Client: The target is a bacterial antibiotic biosynthesis monooxygenase.

Target sequence: MKPYVSVLQLRSPPDRRAEAIAQFMQRGVLQICRDAVPGFLSGCLLQSQDDPDLACVICEWTDRAAFEQWMCSPLRSPDEPDRLFELSGRSALFELVEELHR

Starting minibinder sequence: SRRRLRRRVERLRDLLAEVRERYERTGRLSAADRAVIREIYELLEDNRGDGIPAADDVDRLSDEDLGRSIEAYGNFLEYLLEDRLR

The two are predicted to dock like this:
């Protein structure tokens, strides 16, 4: 069964992306997600090399229901105090069709 | 009002239980079932805002995708009743 992949763009305030990344990692957002959702397979936080205020979270899920479980989870809180990252859109969910490695 | 919103969420919880029962019996979701789920997505957008699929996209998802998520929708409604609308 090929995993589903979610993509979420995040924006920091100008010149504060490193601080936003540090906050995200300090709050353990990916670890909380992993521990809360059995169908979570992996997650990563990326920073853009072209846009200094842009970052991205990419996660893999066993199925759509696992992704929806996280979306519905009380542990995913939009009300986090002083959160620096703002979402730059909605999470997009994809089905992995092809994966190639060197 | 907070009391009015709580009654709406309680109604959706009761309706979702009927949706779950019908899905478990038939594997299908009616248009009325999907309307219940769409209302739950609207509440998700209002309370968890960022990062979720739009409520309008619910009608494009399969019965299986939505049906397999019914437990998650129910857990969200219980969270609202217990933690936000006490």
């Amino acid at each position: 069964m090929k995993p589903y992949v979610s993509v979420l763009q995040l924006r920091s305030p100008p010149d504060r992306r490193a601080e936003a990344i540090a906050q995200f990692m300090q709050r353990g957002v990916l670890q909380i997600c992993r521990d809360a959702v059995p169908g979570f397979l992996s997650g990563c936080l990326l920073q853009s090399q072209d846009d200094p205020d842009l970052a991205c979270v990419i996660c893999e899920w066993t199925d759509r229901a696992a992704f929806e479980q996280w979306m519905c989870s009380p542990l995913r809180s939009p009300d986090e105090p002083d959160r620096l990252f703002e979402l730059s859109g909605r999470s997009a969910l994809f089905e992995l069709v092809e994966e190639l490695h060197r | 009002s907070r009391r009015r919103l709580r009654r709406r969420v309680e109604r959706l919880r009761d309706l979702l239980a009927e949706v779950r029962e019908r899905y478990e019996r038939t594997g299908r979701l009616s248009a009325a079932d999907r309307a219940v789920i769409r209302e739950i997505y609207e509440l998700l957008e209002d309370n968890r805002g960022d990062g979720i699929p739009a409520a309008d996209d619910v009608d494009r998802l399969s019965d299986e995708d939505l049906g397999r998520s019914i437990e998650a929708y129910g857990n969200f409604l219980e969270y609202l009743l217990e933690d936000r609308l006490r």

Consultant: Every structure and outcome here is a computed prediction about the interface, with no laboratory measurement behind it.

Client: The first trial changes binder Ser69 to Leu, in helix 4. What happens?

Consultant: Predicted affinity is far lower. Ser69 rests against target Glu68, and with leucine there, the binder can no longer be placed reliably. A larger, oily side chain probably fits poorly beside that acidic residue. The starting sequence remains the working design.

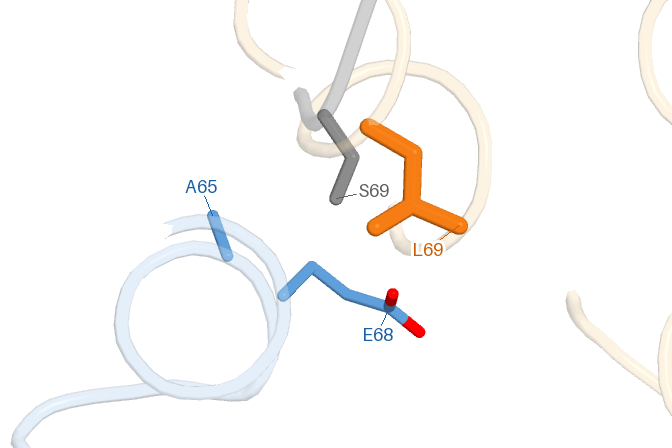
Ser69 to Leu, overlaid on the earlier pose, with the old side chain gray, the new one orange, and target Ala65 and Glu68 blue. Each close-up shows one of several predicted models, with close polar atoms joined by dashes; the text follows the consensus of the predictions, so the two can differ.

Client: What about Arg48 to Gln, in the binder's helix 2?

Consultant: That is a large predicted gain. Arginine hydrogen bonds to the backbone of target Arg76 and lies against Pro78. Glutamine gives up the Pro78 contact but bonds to the target backbone at Met71, Ser73 and Arg76, while its own backbone also bonds to Arg76. Its shorter, neutral side chain can both donate and accept hydrogen bonds, which likely suits this stretch where a target helix gives way to a loop. Binder Arg68 also picks up target Met1. Gln48 joins the working design.

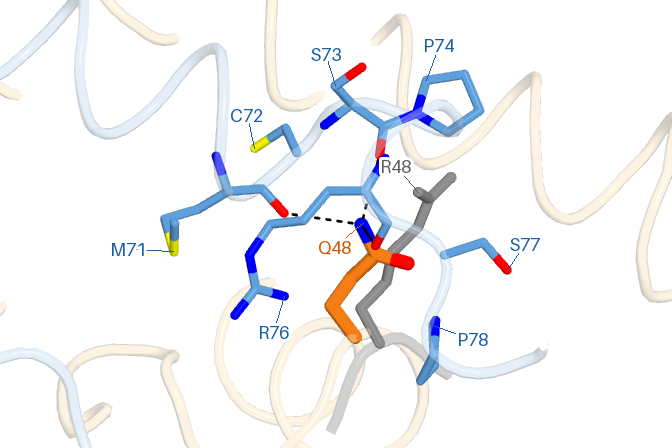
Arg48 to Gln, with target residues including Met71, Ser73, Arg76 and Pro78.

Client: How does binder Arg68 to Asn, in helix 4, compare?

Consultant: It ranks about the same. Arginine forms a salt bridge with target Asp63 and touches Met1, whereas asparagine only grazes Met1 and Ala65. Elsewhere, binder Pro53 meets target Met71, and binder Asp65 hydrogen bonds to target Tyr4. Either the salt bridge adds little or these contacts compensate. Arg68 stays.

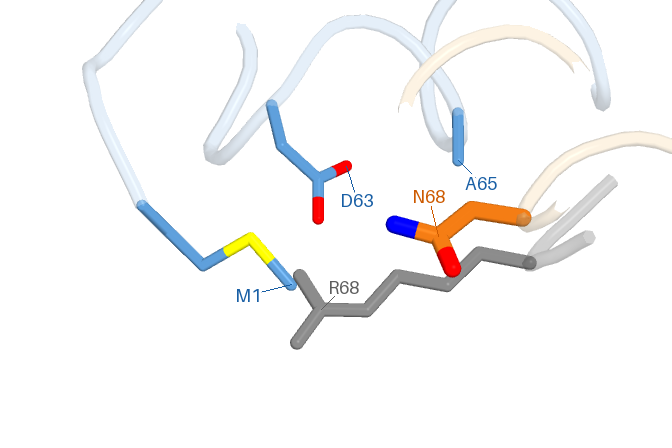
Arg68 to Asn beside target Met1, Asp63 and Ala65.

Client: And at the same position, Arg68 to Ile?

Consultant: This ranks far worse and is dropped. Isoleucine trades the contacts with target Asp63 and Met1 for one with Ala65. Losing the salt bridge is an incomplete explanation, since asparagine loses it too. The site may prefer a polar side chain to a branched, hydrophobic one.

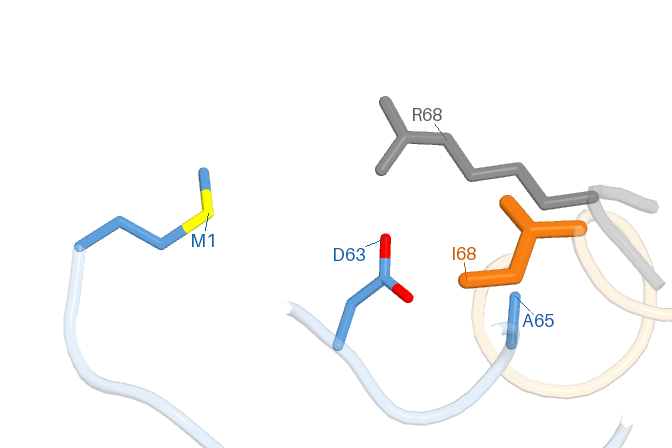
Arg68 to Ile beside target Met1, Asp63 and Ala65.

Client: Further along binder helix 4, what does Ala72 to Met do?

Consultant: It brings a large predicted loss. Alanine sits against target Gln69 and Cys72. Methionine keeps both and reaches Ala65, while binder Arg68 loses touch with target Met1. The helices probably lie too close here to accommodate a long side chain comfortably, so the added contact is no sign of a better fit. Ala72 stays.

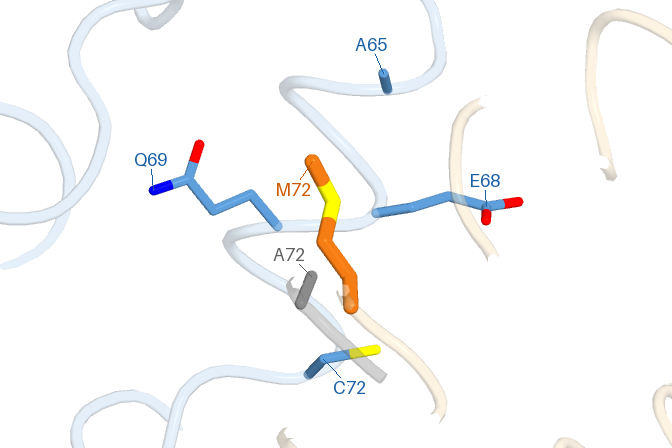
Ala72 to Met among target Ala65, Glu68, Gln69 and Cys72.

Client: How does Asn47 to Phe fare, in binder helix 2?

Consultant: Predicted affinity is higher, and Phe47 enters the working design. The contacts don't explain why, as both residues merely brush target Pro78. Binder Pro53 gains contact with target Met71, but that also happens with Asn68 and Met72 in the binder, neither of which improves the ranking.

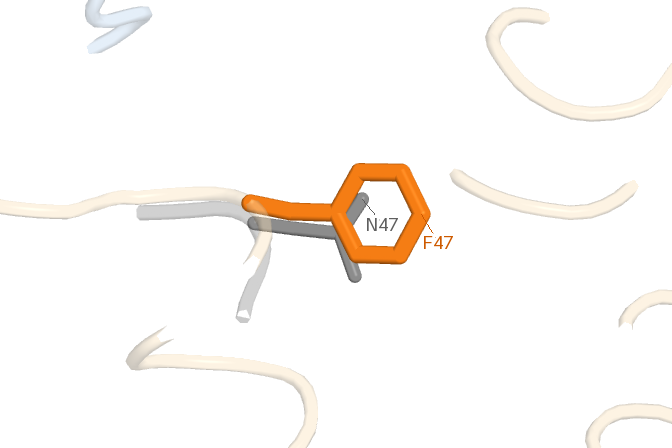
Asn47 to Phe, with no target residue near enough to be drawn.

Client: This trial pairs Gly49 to Pro with Leu61 to Tyr, both at binder loop positions. What is the result?

Consultant: The pair ranks worse, so neither is kept. Gly49 has no steady target partner, and proline only skims target Leu87. Tyrosine keeps leucine's contact with target Arg64 and adds a hydrogen bond to it, and binder Gln48 gains contact with target Ser77. However, hydrogen bonds from binder Tyr41 to target Arg64 and binder Tyr73 to target Glu68 disappear, as does Pro53's contact with target Met71. Proline's stiffness or tyrosine's bulk could be responsible, but the trial cannot separate them.

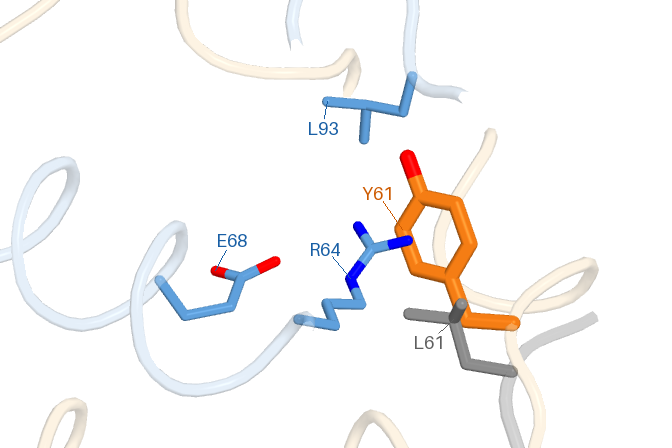
Leu61 to Tyr near target Arg64, Glu68 and Leu93.

Client: What about Asp50 to Phe with Pro53 to Ala, in the loop after binder helix 2?

Consultant: Together they lower predicted affinity. Asp50 makes a backbone hydrogen bond to target Arg76 and touches Leu87, while phenylalanine lies against Met71 instead. Pro53 covers target Phe67 and Met71, but alanine only just reaches Arg64. Although binder Ile52 picks up Phe67, binder Gly51 loses its backbone bonds to target Gly89 and Ser91, and Tyr41 loses its bond to target Arg64. The loop seems to settle less well, through either mutation or both. The working design is unchanged.

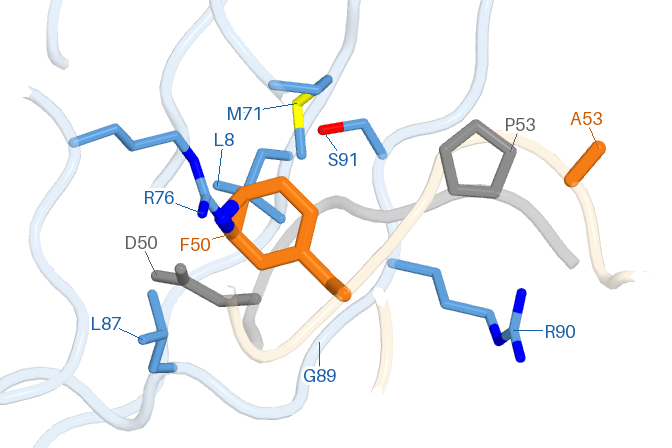
Asp50 to Phe and Pro53 to Ala, with target residues including Met71, Arg76, Leu87 and Ser91.

Client: And Gly49 to Leu alone, in that same loop?

Consultant: The predicted loss is large. Leucine reaches target Pro78, where glycine has no lasting contact. Yet binder Gln48 loses its bond to the target Met71 backbone, Tyr41 its bond to target Arg64, and Tyr73 its packing against target Glu68. Glycine may allow a turn that other residues strain, which would also fit the trial with proline here. Gly49 stays.

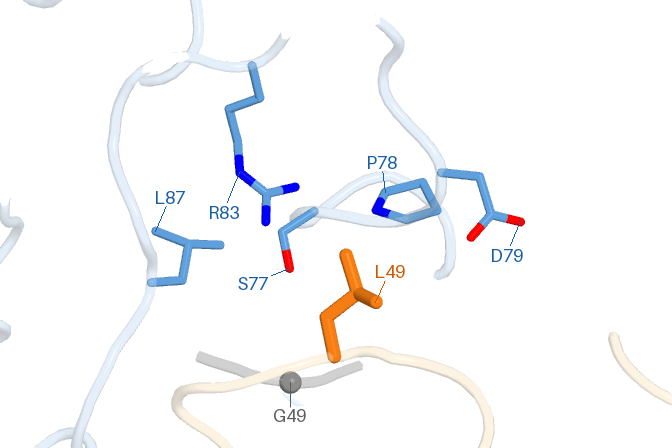
Gly49 to Leu, with target residues including Ser77, Pro78 and Leu87.

Client: What follows from Glu45 to Lys, in binder helix 2?

Consultant: The design ranks far worse. Glu45 forms a salt bridge with target Arg90, and the lysine variant has no dependable predicted arrangement on the target. Reversing the charge plausibly turns attraction into repulsion. Glu45 is retained.

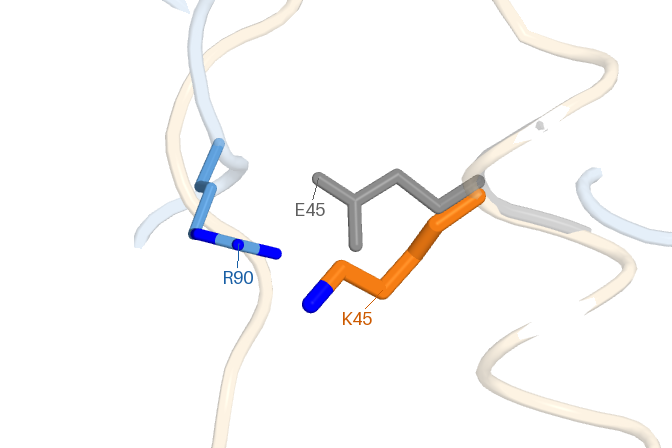
Glu45 to Lys, overlaid on the earlier pose beside target Arg90.

Client: In the same helix, how do Phe47 to Asp and Gln48 to Tyr do together?

Consultant: Predicted affinity falls sharply. Aspartate loses phenylalanine's faint contact with target Pro78. Tyrosine abandons glutamine's hydrogen bonds to target Met71, Ser73 and Arg76, and lies against Ala65 and Gln69. The binder shifts on the target, losing Gly51's bonds to target Gly89 and Ser91 and Tyr41's to target Arg64. Removing the glutamine network is a likely cause, though Asp47 may contribute. Neither mutation is kept.

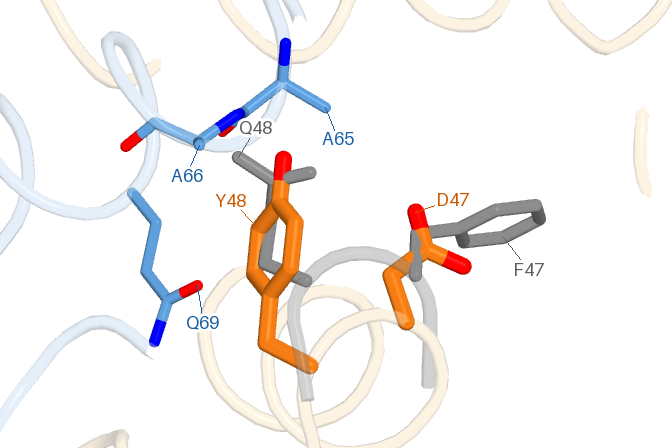
Gln48 to Tyr and Phe47 to Asp, with the old binder overlaid on the new pose near target Ala65, Ala66 and Gln69.

Client: What does Phe76 to Trp do, in binder helix 4?

Consultant: It ranks far worse, so Phe76 stays. Both rings rest on target Cys72, and the only contact lost is binder Tyr41's hydrogen bond to target Arg64. That hardly explains so large a change, though the bigger ring may fit awkwardly.

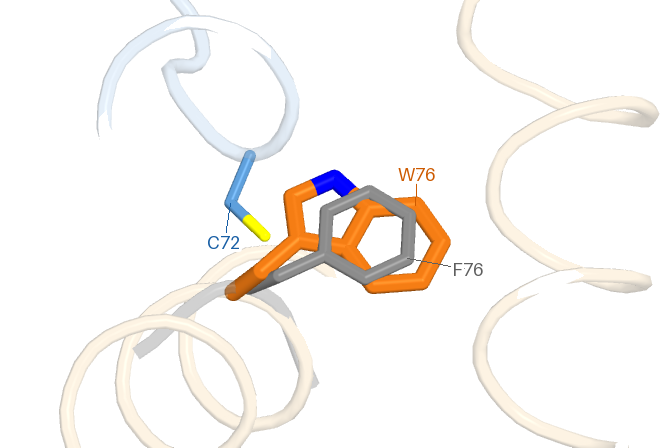
Phe76 to Trp beside target Cys72.

Client: And Tyr73 to His with Phe76 to Gln, on that helix?

Consultant: They give a large predicted loss. Tyr73 hydrogen bonds to target Glu68 and lies against both Glu68 and Cys72, while Phe76 also covers Cys72. With the replacements, the binder's placement becomes uncertain. Smaller, more polar side chains probably cover this patch poorly, but neither can be singled out. The working design keeps Tyr73 and Phe76.

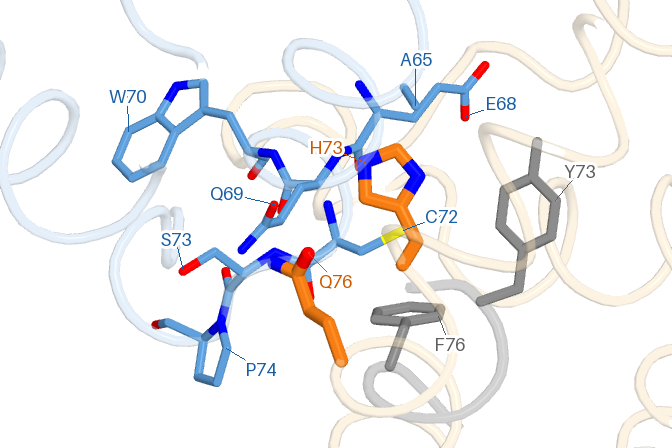
Tyr73 to His and Phe76 to Gln, overlaid on the earlier pose, with target residues including Glu68, Cys72 and Pro74.

Client: Back in the binder's loops, what about Asp50 to Leu with Leu61 to Glu?

Consultant: Predicted affinity is lower, and the pair is set aside. Leu50 preserves aspartate's backbone bond to target Arg76 and its contact with Leu87. Glu61 still lies against target Arg64 and adds a salt bridge to it. Meanwhile, binder Tyr73 loses both its hydrogen bond and its packing with target Glu68. That may outweigh the new charge pair, though the effect of each mutation alone is unknown.

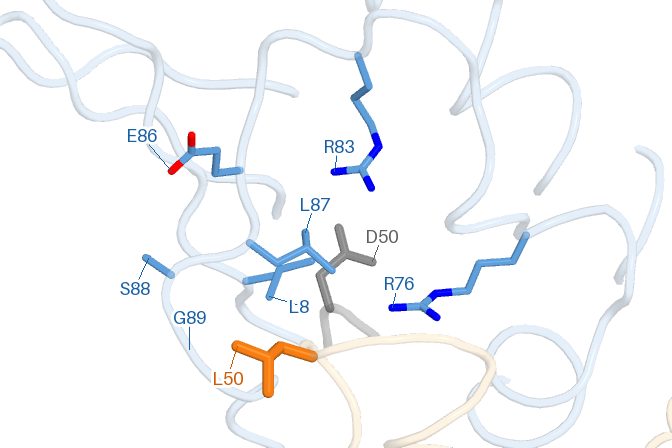
Asp50 to Leu, with target residues including Arg76, Leu87 and Gly89.

Client: How does the binder loop mutation Ala54 to Pro turn out?

Consultant: The ranking is essentially unchanged. Both residues sit against target Arg90, suggesting that the loop tolerates proline's rigid ring here without benefiting from it. Ala54 stays.

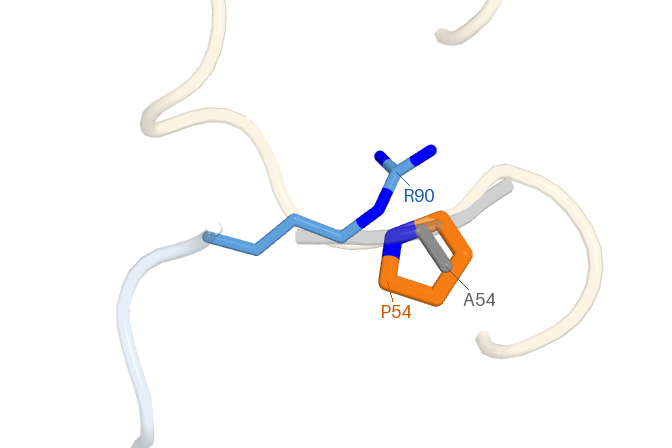
Ala54 to Pro beside target Arg90.

Client: What about Ile52 to Val with Leu61 to Ile, also in binder loops?

Consultant: This ranks better, and both join the working design. Valine, slightly smaller, keeps the contact with target Met71 and the backbone bond to Arg90. Ile61 rests on target Arg64 as leucine does. A subtly better hydrophobic fit is possible, but the contacts don't explain the gain or assign it to either mutation. The hydrogen bonds from binder Tyr41 to target Arg64 and binder Tyr73 to target Glu68 vanish here too, so their loss is a weak explanation for the earlier setbacks.

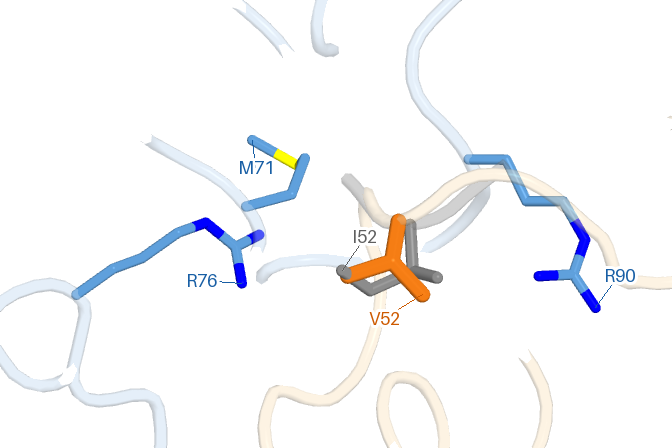
Ile52 to Val near target Met71, Arg76 and Arg90.

Client: What happens with binder Asp50 to Gln, in the loop, and Tyr79 to Leu, in helix 4?

Consultant: Predicted affinity is far lower, so neither is adopted. In the current working design, Asp50 only grazes target Leu87 and Gly89. Glutamine makes a backbone bond to target Arg76, and both touches Leu87 and Ser88 and bonds to their backbone. Leu79 rests on target Pro74, as tyrosine does. These contacts don't account for the loss. Aspartate's charge may matter, or an aromatic ring may cover the proline better.

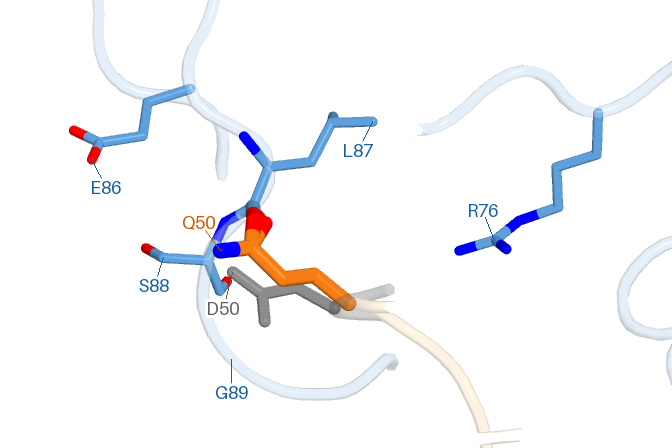
Asp50 to Gln, with target residues including Arg76, Leu87 and Ser88.

Client: Which design comes out best overall?

Consultant: The one carrying Arg48 to Gln, Asn47 to Phe, Ile52 to Val and Leu61 to Ile. It ranks far better than the start, and its interface is predicted with confidence.

Final sequence: SRRRLRRRVERLRDLLAEVRERYERTGRLSAADRAVIREIYELLEDFQGDGVPAADDVDRISDEDLGRSIEAYGNFLEYLLEDRLR

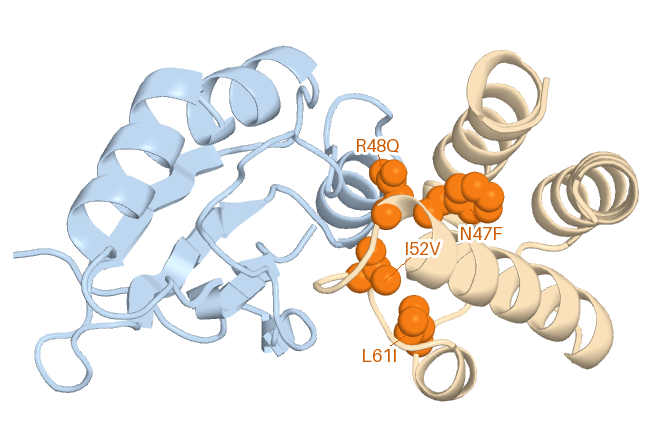
The whole final complex, with the target pale blue, the binder pale orange, and side chains that differ from the start as orange spheres.

Client: So what does this target want from a binder?

Consultant: The predictions most clearly favor glutamine at binder position 48, bonding to the target backbone at Met71, Ser73 and Arg76. Nearby, they favor acidic Glu45 opposite target Arg90 and, for unclear reasons, Phe47. In the following loop, the preferred design keeps flexible Gly49, Gly51 bonded to target Ser91, and compact, nonpolar Val52 and Pro53 over the target's Met71 and Phe67 patch. Val52 is supported only together with Ile61, which meets target Arg64.

On binder helix 4, the predictions favor small residues at 69 and 72, a polar one at 68, and aromatic Tyr73 and Phe76 around target Cys72. Binder Tyr41, Leu44 and Arg84 also contact target Glu68, Cys72 and Asp79 respectively, but no trial tests them.

The predictions argue against a positive charge at binder position 45, leucine at 49, isoleucine at 68, and extra bulk at 69, 72 or 76. Replacing Asp50 or Tyr79 also ranks worse, though always alongside another mutation. Several variants gain a contact and still lose predicted affinity, so judge each mutation by its effect on the whole interface.